A tryptophan on a β-strand offers its broad indole ring to the binder at this site on the bacterial molybdopterin synthase catalytic subunit, with a loop tyrosine and a loop proline nearby. The binder is a 93-residue minibinder that meets this surface with its second and third helices. All structures and binding effects here are computed predictions, not experimental measurements.

Target sequence: MIALTDQPINTDEVIAAVQANGAGAINVFIGTVRNKTQTKAVVRLEFEAYESMALKKMQELADQASARWPVQKVAIVHRTGVLPIGEAAVVIAVSTPHRKASFEACEFIIDTLKEIVPIWKKEIFEDGEVWVAAHP

Starting binder: MSAKELAEEMVRNLEKVYNAKDLAEGNFYQGRYLMVSLKFLKKLPSEEAQEVPWEIFIFLRKLEERYRKGEGPNEEDKKTHEEVVRKLRKLVQ

Modelled complex:
């Protein structure tokens, strides 16, 4: 499951997509909308993507993780559009035979996603807004 | 606007990001670049649209990180800026 959605992410569905009889571990990363960035209060986020390229790069990332670790299944779902505080912007799930690889592959996926997948974040404050391509 | 006109508007906003005085100015023109680029991508065949936006995204991301540190573009960024401008203009020739 490699997807972009403008709807709330169904985390249970993402986890279900990586179920495998050969997997002894599932690791999940959920990136949520915080009410603060650096020192400013965030009212909400908006995400914009080059959708075709983002899906292609997310698939390449899943393939890279599967080449480095004994990954059974990978799911990567990113939400686009307007997100209120506390909602999930991204959910990543990875299934592996044993737990160590699930942690390592999951971390690799989220770190690399932020570096190479063309998704912009708009940070909306009470007094203004800014688009960013690089975000922690 | 035509694809060519949109591409030149993208180039203009990329130049303003590259020459930004600080992070706030860089982010403002990055936002303008993004909005124009979405219109531009709708005018291209799917294969061409996929080839262009990725390198420019990487470039904008790197510039933003430099401005966040209180730095400006370096010599590698100068070369990358020239390359992405050339690629954009080539798509509409």
């Amino acid at each position: 499951m490699i997807a972009l959605t403008d709807q709330p992410i169904n985390t249970d569905e993402v986890i279900a997509a990586v179920q495998a009889n050969g997997a002894g571990a599932i690791n999940v990363f959920i990136g949520t909308v915080r009410n603060k960035t650096q020192t400013k209060a965030v009212v909400r986020l908006e995400f914009e993507a080059y959708e075709s390229m983002a899906l292609k790069k997310m698939q390449e990332l899943a393939d890279q993780a599967s080449a480095r670790w004994p990954v059974q299944k990978v799911a990567i779902v990113h939400r686009t559009g307007v997100l209120p505080i506390g909602e999930a912007a991204v959910v990543i799930a990875v299934s592996t035979p044993h737990r160590k690889a699930s942690f390592e592959a999951c971390e690799f996926i989220i770190d690399t996603l932020k570096e190479i997948v063309p998704i912009w974040k708009k940070e909306i404050f009470e007094d203004g807004e800014v688009w960013v391509a690089a975000h922690p | 606007m035509s694809a060519k006109e949109l591409a030149e508007e993208m180039v203009r906003n990329l130049e303003k990001v590259y020459n930004a005085k600080d992070l706030a100015e860089g982010n403002f023109y990055q936002g303008r670049y993004l909005m124009v680029s979405l219109k531009f991508l709708k005018k291209l065949p799917s294969e061409e649209a996929q080839e262009v936006p990725w390198e420019i995204f990487i470039f904008l991301r790197k510039l933003e990180e430099r401005y966040r540190k209180g730095e400006g573009p370096n010599e590698e960024d100068k070369k990358t800026h020239e390359e992405v401008v050339r690629k954009l203009r080539k798509l509409v020739q």

Each candidate changes the parent sequence, meaning the best binder so far.

## Candidate 1: I58Y

Binder I58, on helix 3, only grazes target E115 and I116. With tyrosine here, the modelled interaction gets much weaker. No reliable pose emerges, perhaps because the ring needs more room than the position offers.

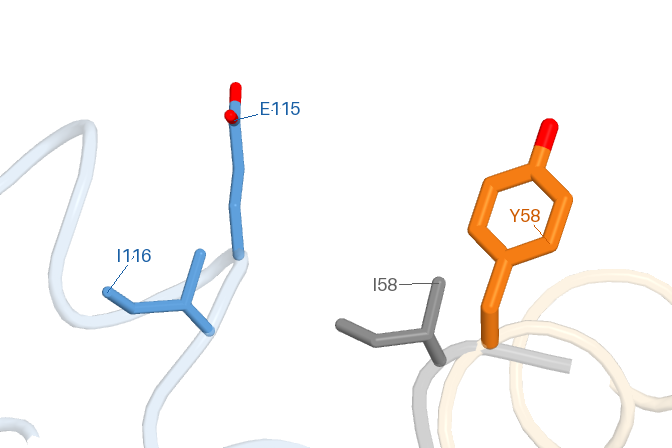
I58Y beside target E115 and I116, with the old side chain gray, the new one orange and target residues blue. Each close-up shows one of several predicted models, with close polar atoms joined by dashes; the description keeps to bonds found in a majority of the models.

## Candidate 2: F57M

Binder F57, also on helix 3, rests against target I116, V117, P118, W120 and A133. Methionine greatly weakens the modelled interaction. It keeps only W120, and the binder shifts, suggesting that a flexible chain cannot cover this nonpolar patch as the phenyl ring does.

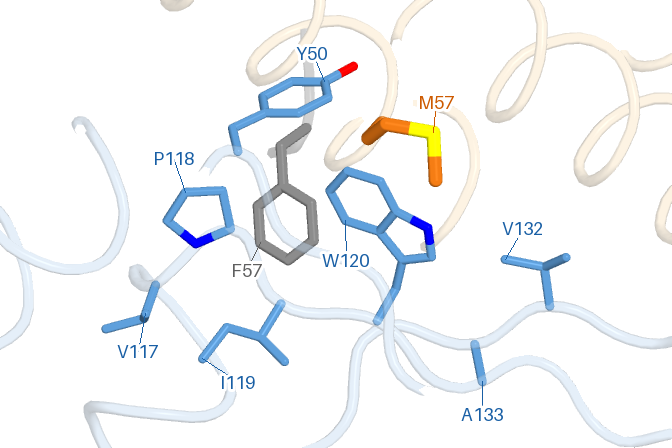
F57M among target residues including V117, P118, W120 and A133.

## Candidate 3: Y33N

On helix 2, binder Y33 brushes target Y50. The modelled interaction is far weaker with asparagine, and the binder's placement becomes uncertain. So slight a contact does not explain the loss.

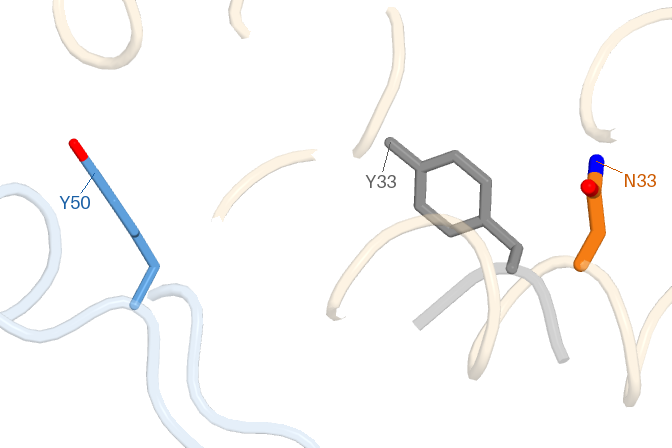
Y33N near target Y50.

## Candidate 4: Y33K

Lysine puts a long, charged chain in place of the same ring beside target Y50. Again the modelled interaction gets much weaker, with no dependable pose. Length apparently cannot substitute for the ring.

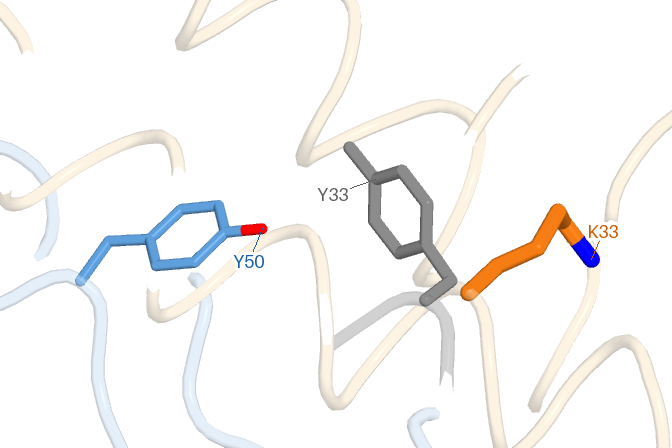
Y33K overlaid on the parent's pose, with target Y50.

## Candidate 5: S37L, F57H, E65R

Binder S37 hydrogen-bonds to target Y50, F57 covers the nonpolar patch, and E65 lies against target A134. Changing all three weakens the modelled interaction. L37 meets target W120 instead of Y50, H57 retains only target I116 and P118, and R65 forms a salt bridge with target E115. The new charge pairing seems insufficient to offset the losses.

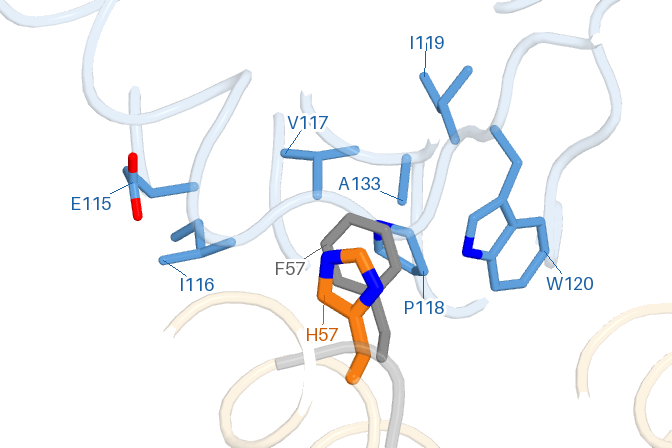
F57H with target residues including I116, P118 and W120.

## Candidate 6: N27W, F57M, E64Y

Methionine returns at binder position 57, alongside changes to N27, which touches target V130, and E64, which hydrogen-bonds to the backbone of target A133 and A134. The result is a much weaker modelled interaction and no trustworthy pose. F57M is damaging alone, so its companions cannot be judged.

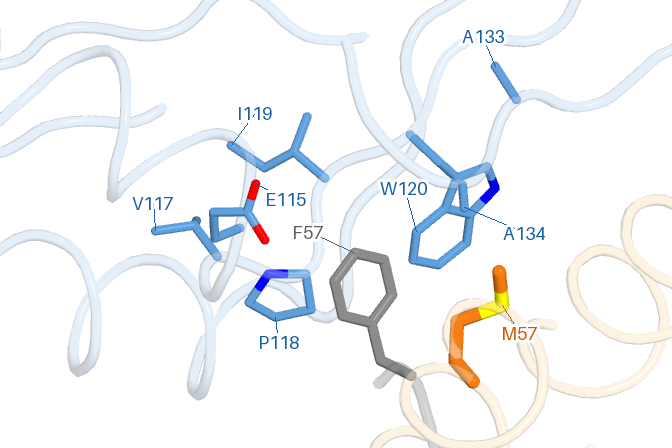
F57M near target P118, W120, A133 and A134.

## Candidate 7: L41E, F57S, E64K

Binder L41, which leans on target Y50, becomes acidic, while F57 loses its ring and E64 reverses charge beside target A134. The modelled interaction weakens sharply. No pose is secure, plausibly because polar groups replace nonpolar contacts on both helices.

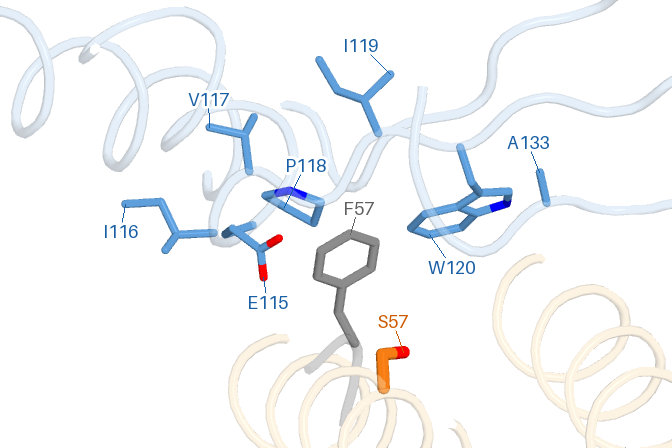
F57S facing target I116, V117, P118 and W120.

## Candidate 8: Y33A

Alanine trims binder Y33, at the edge of target Y50, to a methyl group. This leaves the modelled interaction far weaker and the pose unresolved. Since alanine favors helices, the likelier problem is the missing ring, which may support the binder's own packing.

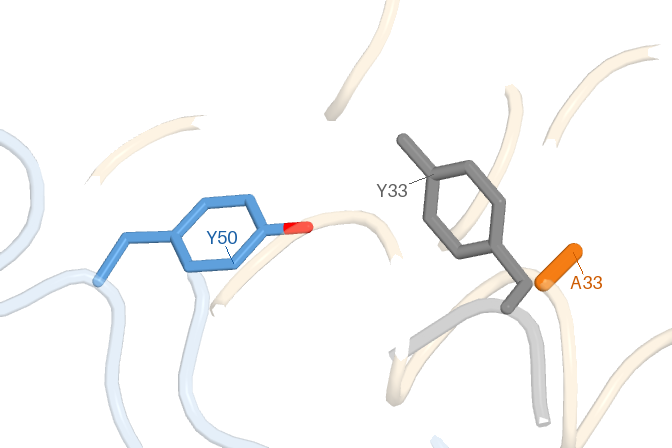
Y33A superimposed on the parent's pose beside target Y50.

## Candidate 9: S37V

Valine removes the hydroxyl from binder S37, a hydrogen-bond partner of target Y50. A much weaker modelled interaction follows, without a convincing pose. The lost bond may be responsible, as may the awkward fit of a β-branched residue in a helix.

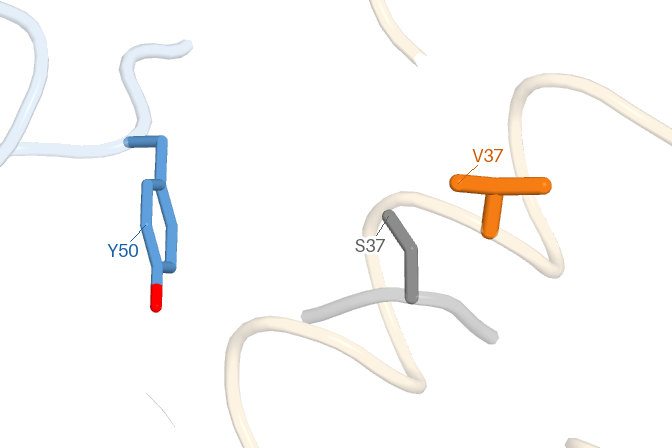
S37V next to target Y50.

## Candidate 10: S37Y, E51Y, R68M

Binder S37 now changes together with E51, which skims target M53, and R68, which skims target Q38, V132 and A134. The modelled interaction gets far weaker, and the binder cannot be placed reliably. Tyrosine may hold its hydroxyl too far out to replace serine, though the other changes could contribute.

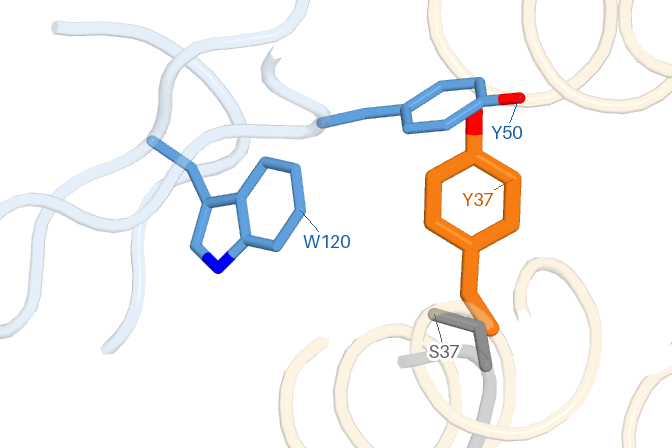
S37Y with target Y50 and W120.

## Candidate 11: Q30K

Binder Q30, on helix 2, lies against target W120 and hydrogen-bonds to it. Lysine makes the modelled interaction stronger, and Q30K enters the parent sequence.

K30 itself only brushes target V132, A133 and A134. Elsewhere, binder L38 gains contact with target W120, W54 reaches target P118, and Q50 bonds to the backbone of target M53, while some packing on target W131 and I116 disappears. The benefit probably comes from this resettling of the interface.

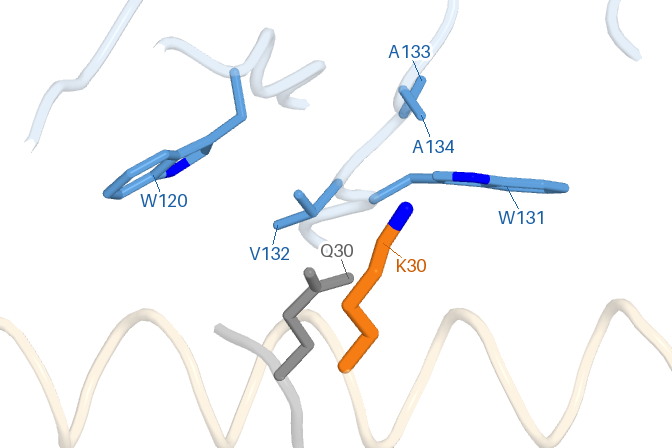
Q30K with target W120, W131, V132, A133 and A134.

## Candidate 12: W54Y, I58L, R61A

In the new parent sequence, W54 contacts target M53, K57 and P118 and bonds to the backbone of target I116. Binder I58 rests on that same isoleucine, and R61 bonds to the backbone of target E115. The modelled interaction gets stronger, so all three changes are carried forward.

Y54 preserves the tryptophan's contacts and adds packing against target I116. L58 makes only glancing contact, and A61 has no lasting partner. The smaller ring may fit better, but no change is tested alone, so the credit belongs to the set.

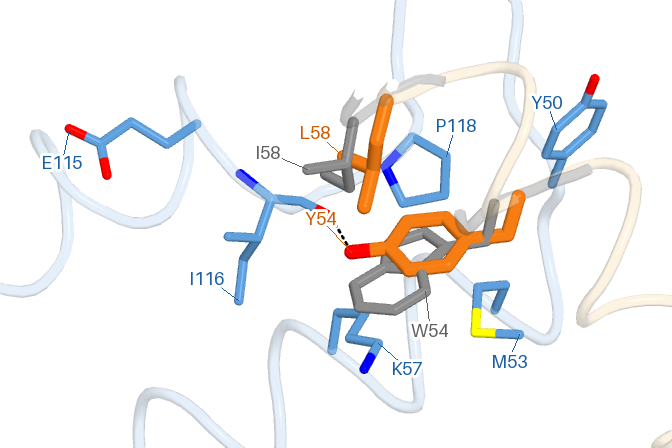
W54Y and I58L with target M53, K57, E115, I116 and P118.

## Candidate 13: F59Y

Binder F59 has no consistent contact with the target. Adding a hydroxyl leaves the modelled interaction essentially unchanged, and the parent sequence stays. Y59 also lies clear of the target, which probably explains the tolerance, although polar links to target K56 and M53 lapse.

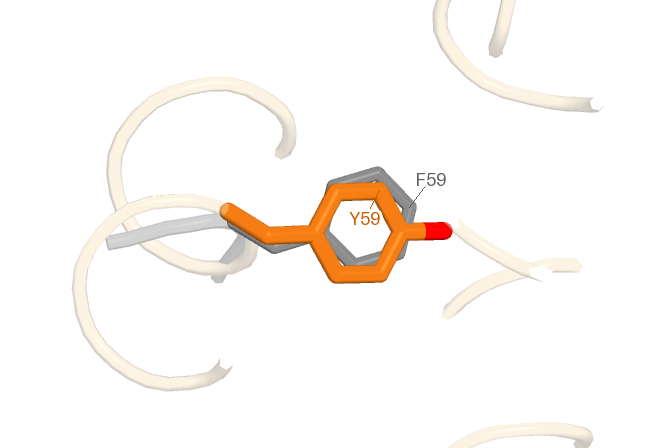
F59Y, with no target residue near enough to draw.

## Candidate 14: P53W

Binder P53, on helix 3, sits against target Y50. Tryptophan gives a weaker modelled interaction. It reaches target Y50, P118 and W120, but binder S37 loses its bond and packing with that tyrosine. The large ring appears to gain contacts at the expense of a more useful one.

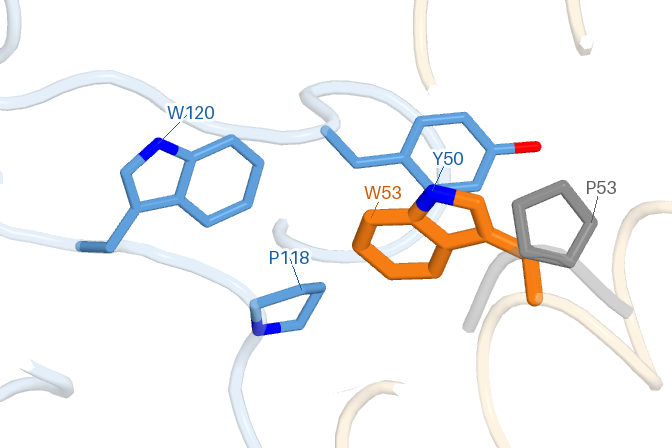
P53W beside target Y50, P118 and W120.

## Candidate 15: L34V, L38I, L58F

Binder L34 contacts target W120, L38 spans target E48, Y50 and W120, and L58 grazes target E115 and I116. Replacing these leucines makes the modelled interaction much weaker, with no credible pose. All remain hydrophobic, so shape is the likely cause, whether β-branching on helix 2 or ring bulk at position 58.

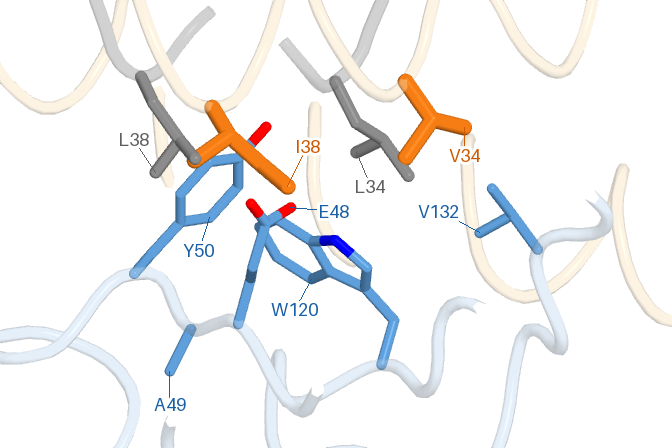
L34V and L38I laid onto the parent's pose, near target E48, Y50, W120 and V132.

## Candidate 16: Y33P

Proline replaces binder Y33, still in light contact with target Y50. The modelled interaction weakens greatly. P33 has no stable target contact, and binder S37 loses its hold on Y50. Besides removing the aromatic ring, proline may distort helix 2.

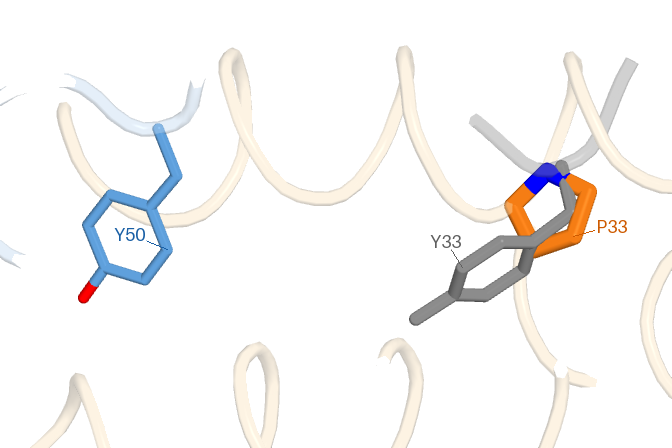
Y33P alongside target Y50.

## Candidate 17: L38F, E64K, R68H

Binder L38 lies across target E48, Y50 and W120, whereas E64 now only skims target A134 and R68 has no regular partner. Together these changes yield a weaker modelled interaction. F38 loses target Y50, K64 grazes target A134 and H135, and H68 stays unengaged. The lost packing may matter, as may the broken salt bridge between binder E47 and target K56.

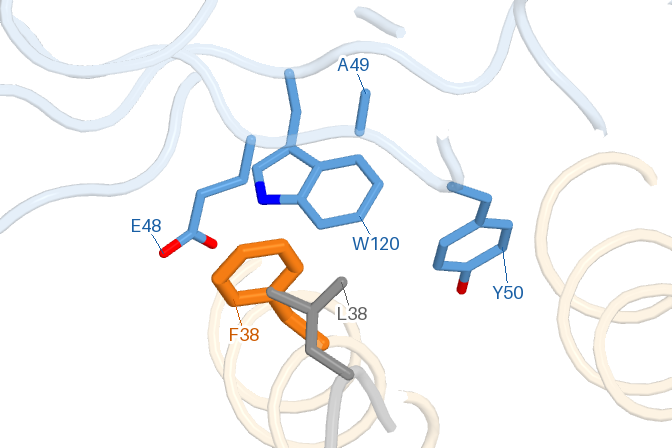
L38F with target E48, A49, Y50 and W120.

## What the target wants

The best design is candidate 12, carrying Q30K, W54Y, I58L and R61A. Its modelled interaction is much stronger than that of the starting binder, and its interface is predicted with confidence.

Final binder: MSAKELAEEMVRNLEKVYNAKDLAEGNFYKGRYLMVSLKFLKKLPSEEAQEVPYEIFLFLAKLEERYRKGEGPNEEDKKTHEEVVRKLRKLVQ

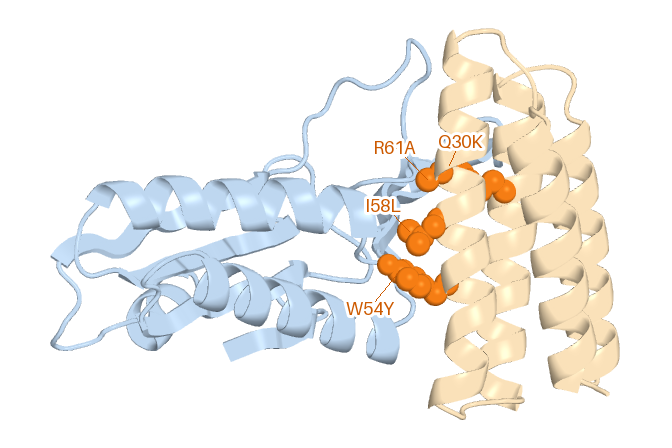
The final complex, with the target pale blue, the binder pale orange and side chains that differ from the start as orange spheres.

On helix 2, the predictions favor leucines at binder positions 34, 38 and 41 to cover target W120 and Y50, with a small hydrogen-bonding serine at 37 facing Y50. Lysine is preferred to glutamine at 30, and in the final model it joins binder N27 in bonding to the backbone of target V132.

On helix 3, they favor phenylalanine at 57 against target P118 and W120, a compact proline at 53, and an aromatic residue at 54 that can bond to the backbone of target I116. Binder E47 and E51 supply negative charge opposite target K56.

The predictions argue against replacing binder Y33, despite its faint contact, and against removing the phenyl ring at 57 or enlarging 37 or 53. Aromatic bulk at 58 is also disfavored. Reshaping the leucines of helix 2 looks risky too, although that evidence comes only from combined changes.